# Side-chain swaps in a nanobody against acyl carrier protein

A helical tyrosine, flanked by a glutamate and a histidine, marked the binding site on this target, an acyl carrier protein from Alphaproteobacteria. The site also took in glycine-containing loops and a helical stretch of acidic and nonpolar side chains.

Target sequence: MTGRTTVIDIANGVREVIEYHLGAAKAGMTEDARLTDLGADSIDLYELVMSLEEKFNINIDDRDAQRLTTVGDTIEFIKSRLS

Starting nanobody (VHH): QVQLQESGGGLVQAGGSLRLSCAASGNIDLIKNMGWYRQAPGKERELVASIKTSGITNYADSVKGRFTISRDNAKNTVYLQMNSLKPEDTAVYYCAAYLSLLLVRRAGVVEGLVYWGQGTQVTVSS

Predicted structure:
């Protein structure tokens, strides 16, 4: 299955990755929800970044990773890197 | 590979209780999360409850206070105790196991990162 169509649901894909790593229900993932409030520790955040890199075929350096504070921050970052 | 064996589903009257079990086998040392999902007819599959190997739990709002997820580490089994069941809880319930990306890469094995059970039907009659 190729996941690289020109029409990608980035927001849904980001929420799937967050649900995977944090075990948090998608219904509770408002854009202003903080990843740490969803249960992320430092290892979770590291693995989340790795999964986002693989899913979206992008690089996320440490400086950018530190800016991923909320679900919305993460979605917007991925959108900016795919545009 | 991880294999998941579910049990405990069935038909129950509203207000009743059921306990689901999911036994994991295979490459279980790689698991970081286990959880329960459900899918009702015509609806998307949704996360019901999850538990990390550390013991940290998470619940969907629709089941908080009624459902309890727990883990028996010696048996590599996760349980979902479902109390005060409602007709809207009717669904196929799936066990899922999520593997740690870091552990999979460190172990040098070719693995999928998520594994699913076959599903067990829960039907709540009014």

All structures and outcomes here were computed predictions, and none was tested experimentally. Residues are numbered sequentially along each chain, not by an antibody scheme. Each trial made one or more swaps in the template, meaning the best design up to that point.

1. V110N replaced a CDR3 valine that had no lasting contact with the target. With the swap in place, the binder was predicted to hold the target about as before, and the template stayed. Asn110 found no partner either, which probably explained why a polar side chain made so little difference.

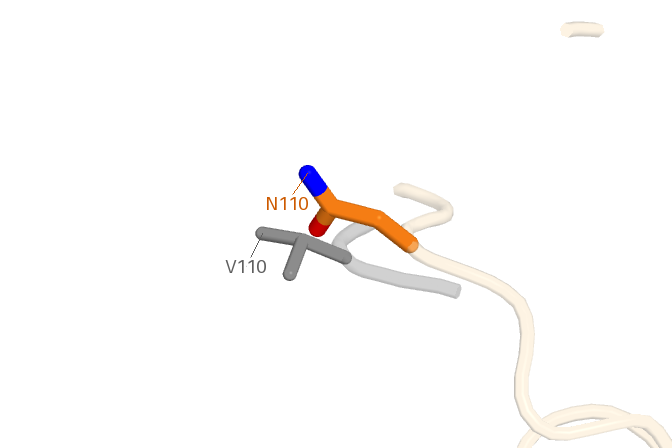
V110N, with no target residue near enough to draw; close-ups show the old side chain in gray, the new one in orange and target residues in blue. These views use one predicted model apiece and draw its polar contacts as dashes; the text follows the consensus of the predictions, so the two can differ.

2. L99F, S100G, L102Y and R105T changed CDR3. The backbone of Leu99 had hydrogen-bonded to target Tyr20, and Ser100 to target Glu47. Leu102 had rested against the target's Tyr46, Glu47 and Met50, while Arg105 touched Met50 and formed a salt bridge with Glu54. The variant was predicted to bind less strongly and was dropped. It could not be placed reliably on the target, though losing partners for the glutamates was one plausible cost.

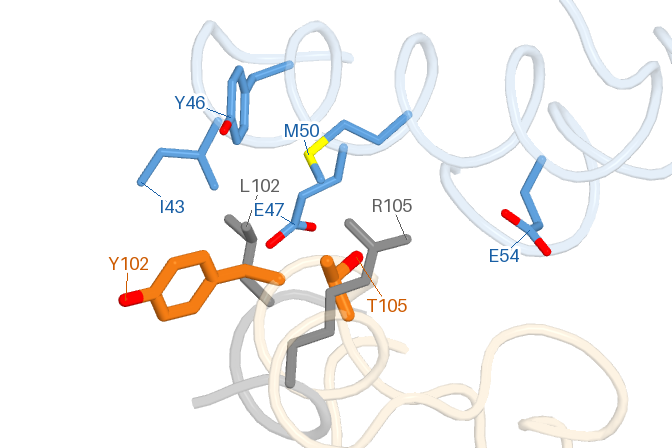
L102Y and R105T, with target Ile43, Tyr46, Glu47, Met50 and Glu54.

3. K52D and N58F in CDR2 came with Y98L and L101K in CDR3. Lys52 had formed a salt bridge with target Asp44, and the others had touched the target at Gly23 and Ala24 (Asn58), Tyr20 (Tyr98) and Met50 (Leu101). In the modelled complex, the variant bound less favorably than the template, which was retained. No dependable arrangement emerged. An aspartate facing Asp44 may have been repelled, but its effect was not isolated.

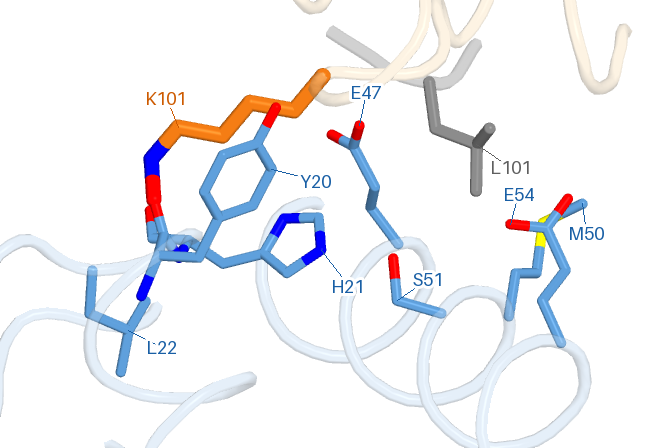
L101K, with target residues including His21, Glu47, Met50 and Glu54.

4. K52R exchanged the lysine paired with target Asp44 for another positive residue. Once the swap was made, predicted binding remained about the same, so the template kept lysine. Arg52 preserved the salt bridge and added a hydrogen bond to the backbone of target Gly39. Either cation apparently suited this spot, and the extra bond brought no clear benefit.

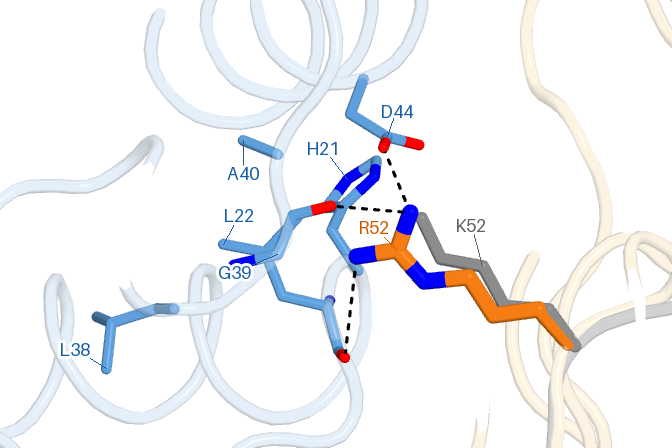
K52R, with target Leu38, Gly39, Ala40 and Asp44 among its neighbors.

5. N33M replaced a CDR1 asparagine that had hydrogen-bonded to the backbone of target Tyr20. The variant was expected to bind more strongly and became the template. Met33 gave up that bond and lay against target Leu22 and Gly23. Covering this patch with a nonpolar side chain was probably worth more than a hydrogen bond formed in competition with water.

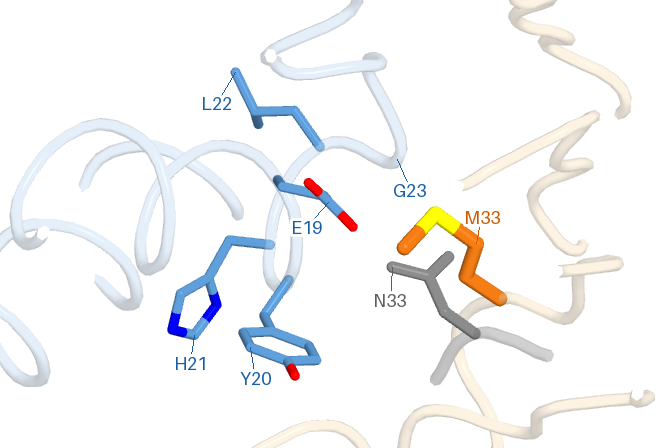
N33M, beside the target stretch from Glu19 to Gly23.

6. S50I and I56W in CDR2 were combined with L101I and L102A in CDR3. Ser50 had hydrogen-bonded to the backbone of target Gly23, and Ile56 had grazed target Gly39. Both leucines had touched target Glu47 and Met50, with Leu102 also reaching Tyr46. In the computed complex, the variant bound far less favorably than the template and was discarded. Its position was uncertain; crowding at the target's loops and lost packing on its helix were both possible causes.

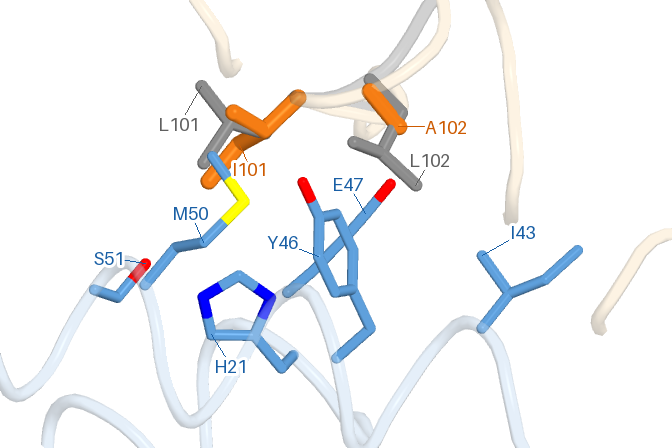
L101I and L102A, with target residues including Ile43, Tyr46, Glu47 and Met50.

7. S100N altered the CDR3 serine that had hydrogen-bonded to target Glu47. With asparagine there, the binder was predicted to hold the target more loosely, and serine stayed. The new contacts could not be read with confidence. Asparagine can also donate hydrogen bonds, so the serine's small size or the exact reach of its hydroxyl probably mattered.

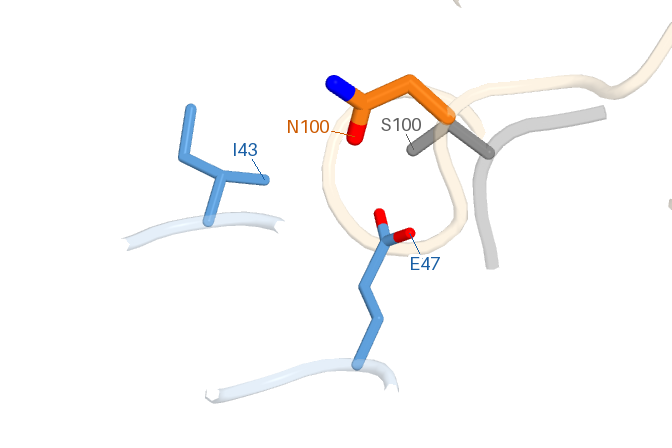
S100N, with target Ile43 and Glu47.

8. N58Q, Y98L, S100M and L101M spanned CDR2 and CDR3. In this template, Asn58 had hydrogen-bonded to the backbones of target Leu22 and Leu38. Tyr98 had leaned on target Tyr20, and Ser100 and Leu101 had engaged target Glu47. The variant was predicted to bind far less strongly and was set aside. No trustworthy binding geometry was found. Methionine lacks the serine's hydroxyl and glutamine reaches farther than asparagine, so disrupted hydrogen bonds may have contributed.

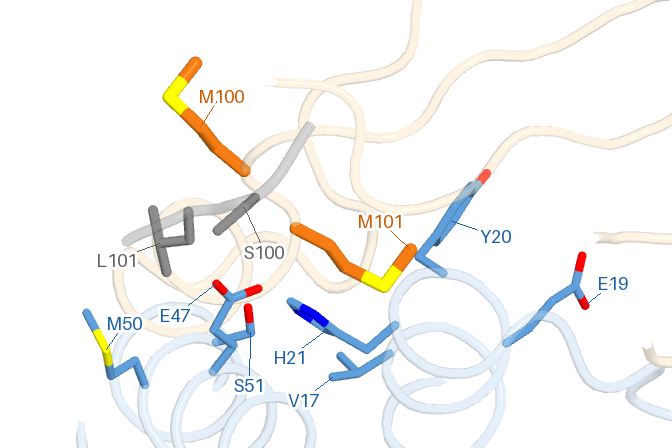
L101M and S100M, with the variant laid onto the earlier design's pose near target Tyr20, His21, Glu47 and Met50.

9. K52Y replaced the CDR2 lysine, which by now bonded to the backbone of target Gly39 as well as pairing with Asp44. Modelled with the target, the variant bound far less favorably than the template and was not kept. Its placement was unresolved. Tyrosine removed the charge, but its broad, rigid ring may also have fitted poorly beside the target loop.

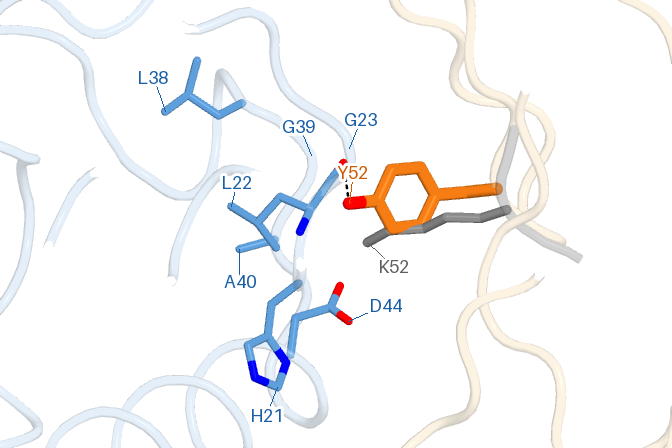
K52Y, with target residues including Leu22, Leu38, Gly39 and Asp44.

10. K32D in CDR1 accompanied Y98I, L101A and L102Y in CDR3. Lys32 had hydrogen-bonded to target His21 and formed a salt bridge with Glu47, while the CDR3 residues had covered target Tyr20, Tyr46, Glu47 and Met50. Carrying these swaps, the binder was predicted to attach far more loosely, and the template stood. There were no reliable contacts to inspect. A negative charge facing an acidic surface was a reasonable suspect, as was the altered packing.

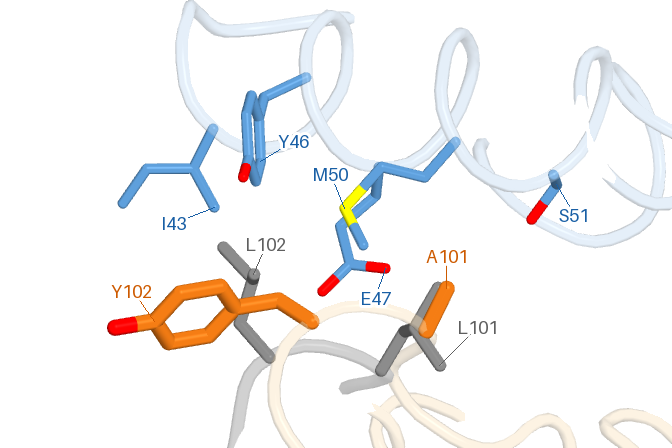
L102Y and L101A, with target Ile43, Tyr46, Glu47, Met50 and Ser51.

11. K32L, N58R, Y98W and L102T reached across all three CDRs. Lys32 had engaged target His21 and Glu47, Asn58 the target's loop backbone, Tyr98 target Tyr20, and Leu102 the helix around target Tyr46. The variant was expected to bind far less strongly and was dropped. It settled into no convincing orientation, so the loss could not be traced to a particular swap.

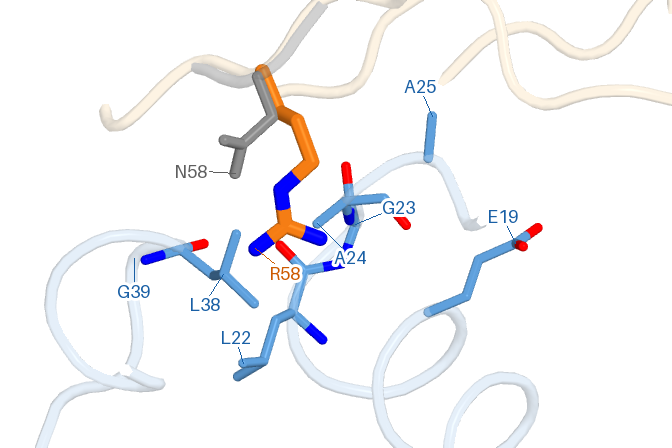
N58R, with the variant laid onto the earlier design's pose near target Leu22, Gly23, Ala24 and Leu38.

12. A107S added a hydroxyl to a CDR3 alanine that made no persistent target contact. In the modelled complex, the variant bound about as favorably as the template, which was left unchanged. Ser107 also stayed out of the interface, so its hydroxyl presumably had nothing to contribute.

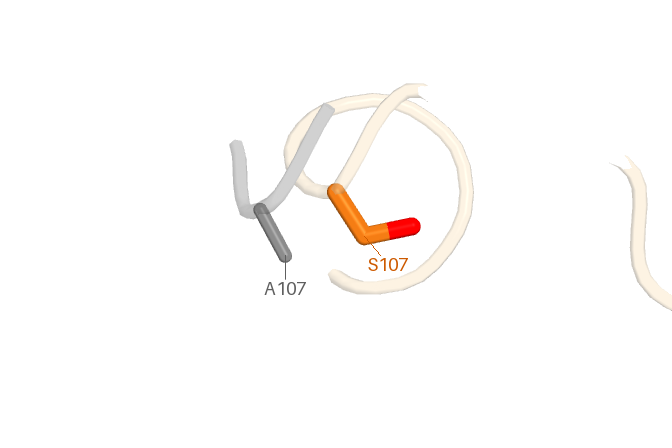
A107S, with no target residue close enough to be drawn.

13. S50G removed the side chain of the CDR2 serine that had nestled against target Gly23 and hydrogen-bonded to its backbone. After this swap, the binder was predicted to hold the target far more loosely, so Ser50 remained. The complex was too uncertain to describe. Glycine probably forfeited a close polar fit, and it may also have made the binder's backbone more flexible.

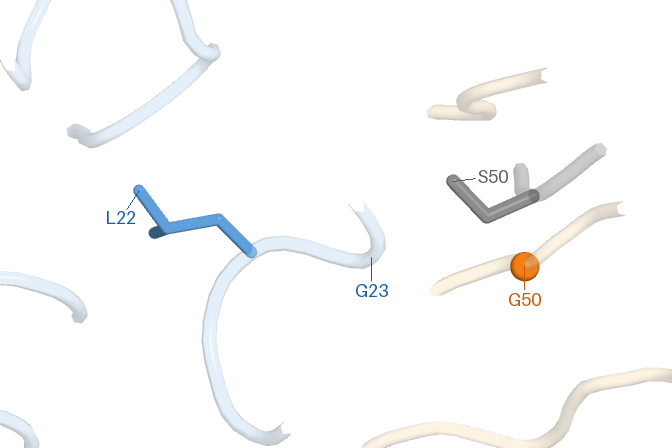
S50G, with target Leu22 and Gly23.

14. K52N and Y98K took a positive charge out of CDR2 and put one into CDR3. Lys52 had bonded to target Gly39 and Asp44, and Tyr98 had lain against target Tyr20. The variant was predicted to bind more strongly, and both swaps entered the template. Asn52 kept the Gly39 backbone bond without the salt bridge, while Lys98 touched target Tyr20 and His21. Elsewhere, binder Lys32 left target His21 and Glu47 for Asp41, binder Ile56 settled against Gly39, and framework Tyr37 lost its hydrogen bond to target Glu19. Lysine at 98 may have offered both a hydrocarbon stem for packing and a charge suited to the acidic target, but this trial could not separate the two swaps.

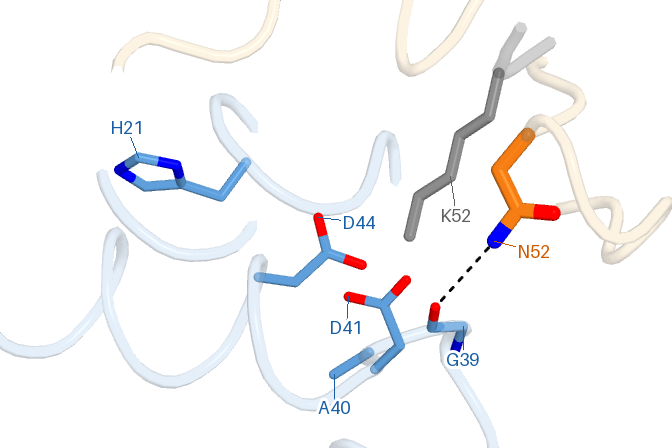
K52N, with target His21, Gly39, Ala40, Asp41 and Asp44.

15. M33L and M34V in CDR1 joined L101V and V110N in CDR3. Met33 had touched target Gly23, and the backbone of Leu101 had bonded to target Glu47; Met34 and Val110 had no regular target partners. In the computed complex, the variant bound more favorably than the template, and all four swaps were carried forward. Leu33 reached target Leu22 as well as Gly23, and Val101 kept the backbone bond while pressing against Glu47. Val34 and Asn110 stayed off the interface. A closer nonpolar fit at 33 or 101 was a plausible explanation, though no single swap could be credited.

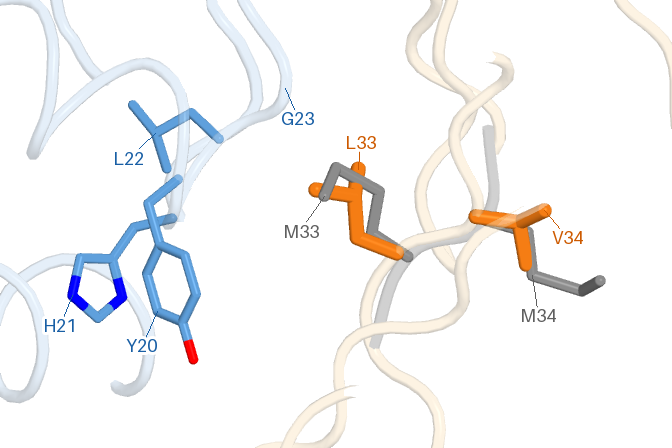
M33L and M34V, with target Tyr20, His21, Leu22 and Gly23.

16. L102H replaced the CDR3 leucine that had rested on target Tyr46 and Glu47. With histidine installed, the binder was predicted to attach far more loosely, and leucine was retained. His102 preserved the backbone hydrogen bond to Glu47, but its packing shifted to target Ile43. Binder Lys32 moved from target Asp41 back to His21 and Glu47, and binder Lys98 lost touch with His21. The flat, polar ring was probably a poor substitute for leucine on this helical surface.

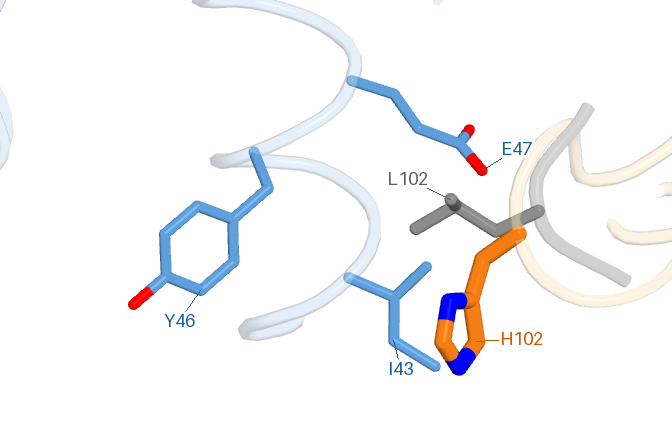
L102H, with target Ile43, Tyr46 and Glu47.

17. Y59L changed a CDR2 tyrosine with no sustained target contact, and S100K changed the CDR3 serine bonded to target Glu47. The variant was expected to bind far less strongly and was discarded. Leu59 remained out of contact and Lys100 only brushed Glu47, so opposite charges did not yield a salt bridge. Binder Lys32 shifted as in the previous trial, and binder Lys98 traded its contact with target His21 for a bond to the Tyr20 backbone. Together with S100N, this suggested that position 100 needed a short side chain, although Y59L might have harmed the binder's own structure.

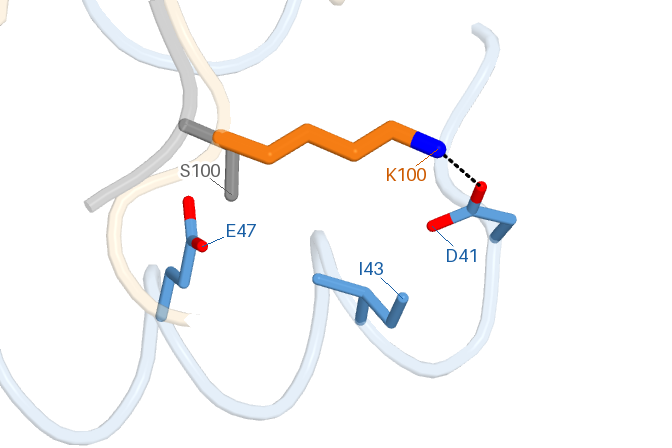
S100K, with target Asp41, Ile43 and Glu47.

18. N52K restored the original CDR2 lysine where asparagine had bonded to the backbone of target Gly39. Modelled with the target, the variant bound more favorably than the template and replaced it. Lys52 kept that bond and regained the salt bridge to target Asp44, the likely source of the gain. Binder Leu33 lost contact with target Leu22, and binder Lys98 with His21. Binder Lys32 returned from target Asp41 to His21 and Glu47, but it had also done so in the two preceding losses. In hindsight, Y98K had probably driven the gain in trial 14, with K52N merely tolerated.

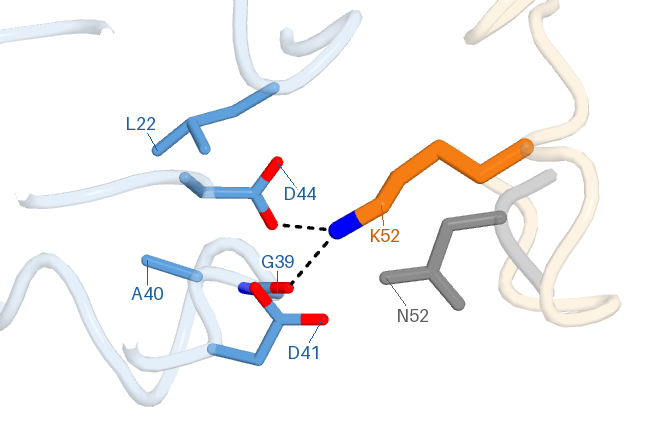
N52K, with target Leu22, Gly39, Ala40, Asp41 and Asp44.

19. G112N gave a side chain to a CDR3 glycine that had no stable contact with the target. With the swap made, the binder was predicted to bind much as before, and the template kept glycine. Asn112 gained no target partner, which probably accounted for the lack of effect.

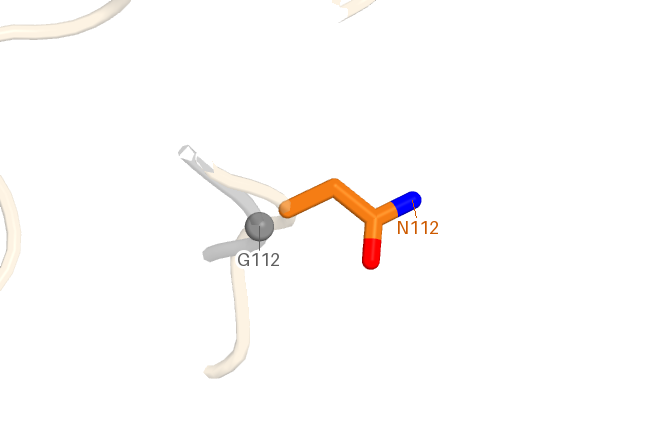
G112N, with no target residue near enough to appear.

The best design overall was the template from trial 18: QVQLQESGGGLVQAGGSLRLSCAASGNIDLIKLVGWYRQAPGKERELVASIKTSGITNYADSVKGRFTISRDNAKNTVYLQMNSLKPEDTAVYYCAAKLSVLLVRRAGVNEGLVYWGQGTQVTVSS

It differed from the start by N33L, M34V, Y98K, L101V and V110N. It was predicted to bind far better than the starting nanobody, with moderate confidence in the modelled interface.

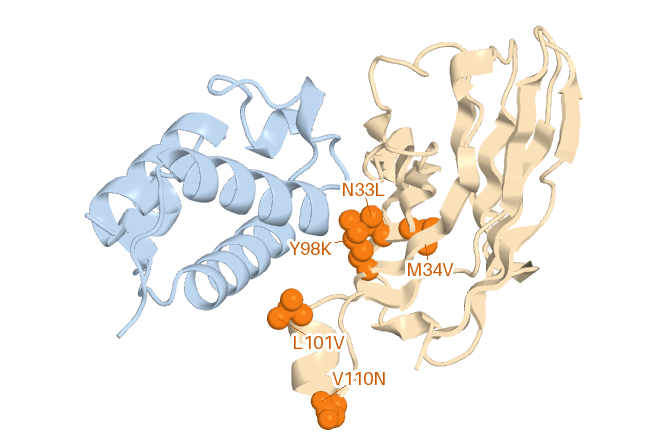
The whole final complex, with the target in pale blue, the binder in pale orange and the side chains that differ from the start as orange spheres.

Around the target's Tyr20 and the loop that follows it, the predictions favored a nonpolar residue at binder position 33, either methionine or leucine, and probably lysine at 98. Binder Leu99, Leu113 and Val114 also met Tyr20, while framework Tyr37 and Leu47 met target Glu19, though none of these was tested alone. The backbone of the target's loops was served by small polar residues: Ser50 and, on weaker evidence from combined swaps, Asn58.

Along the target's acidic helix, the predictions favored lysine or arginine at binder position 52 for Asp44, serine at 100 for Glu47, and leucine at 102 against Tyr46 and Met50. Binder Lys32 also paired with these acids, but was only ever changed alongside other residues. The clearest things to avoid were glycine at 50, tyrosine at 52, a larger side chain at 100 and histidine at 102, while lone swaps outside the interface changed little. Positive charge appeared to help where the side chain also fitted the surface in front of it.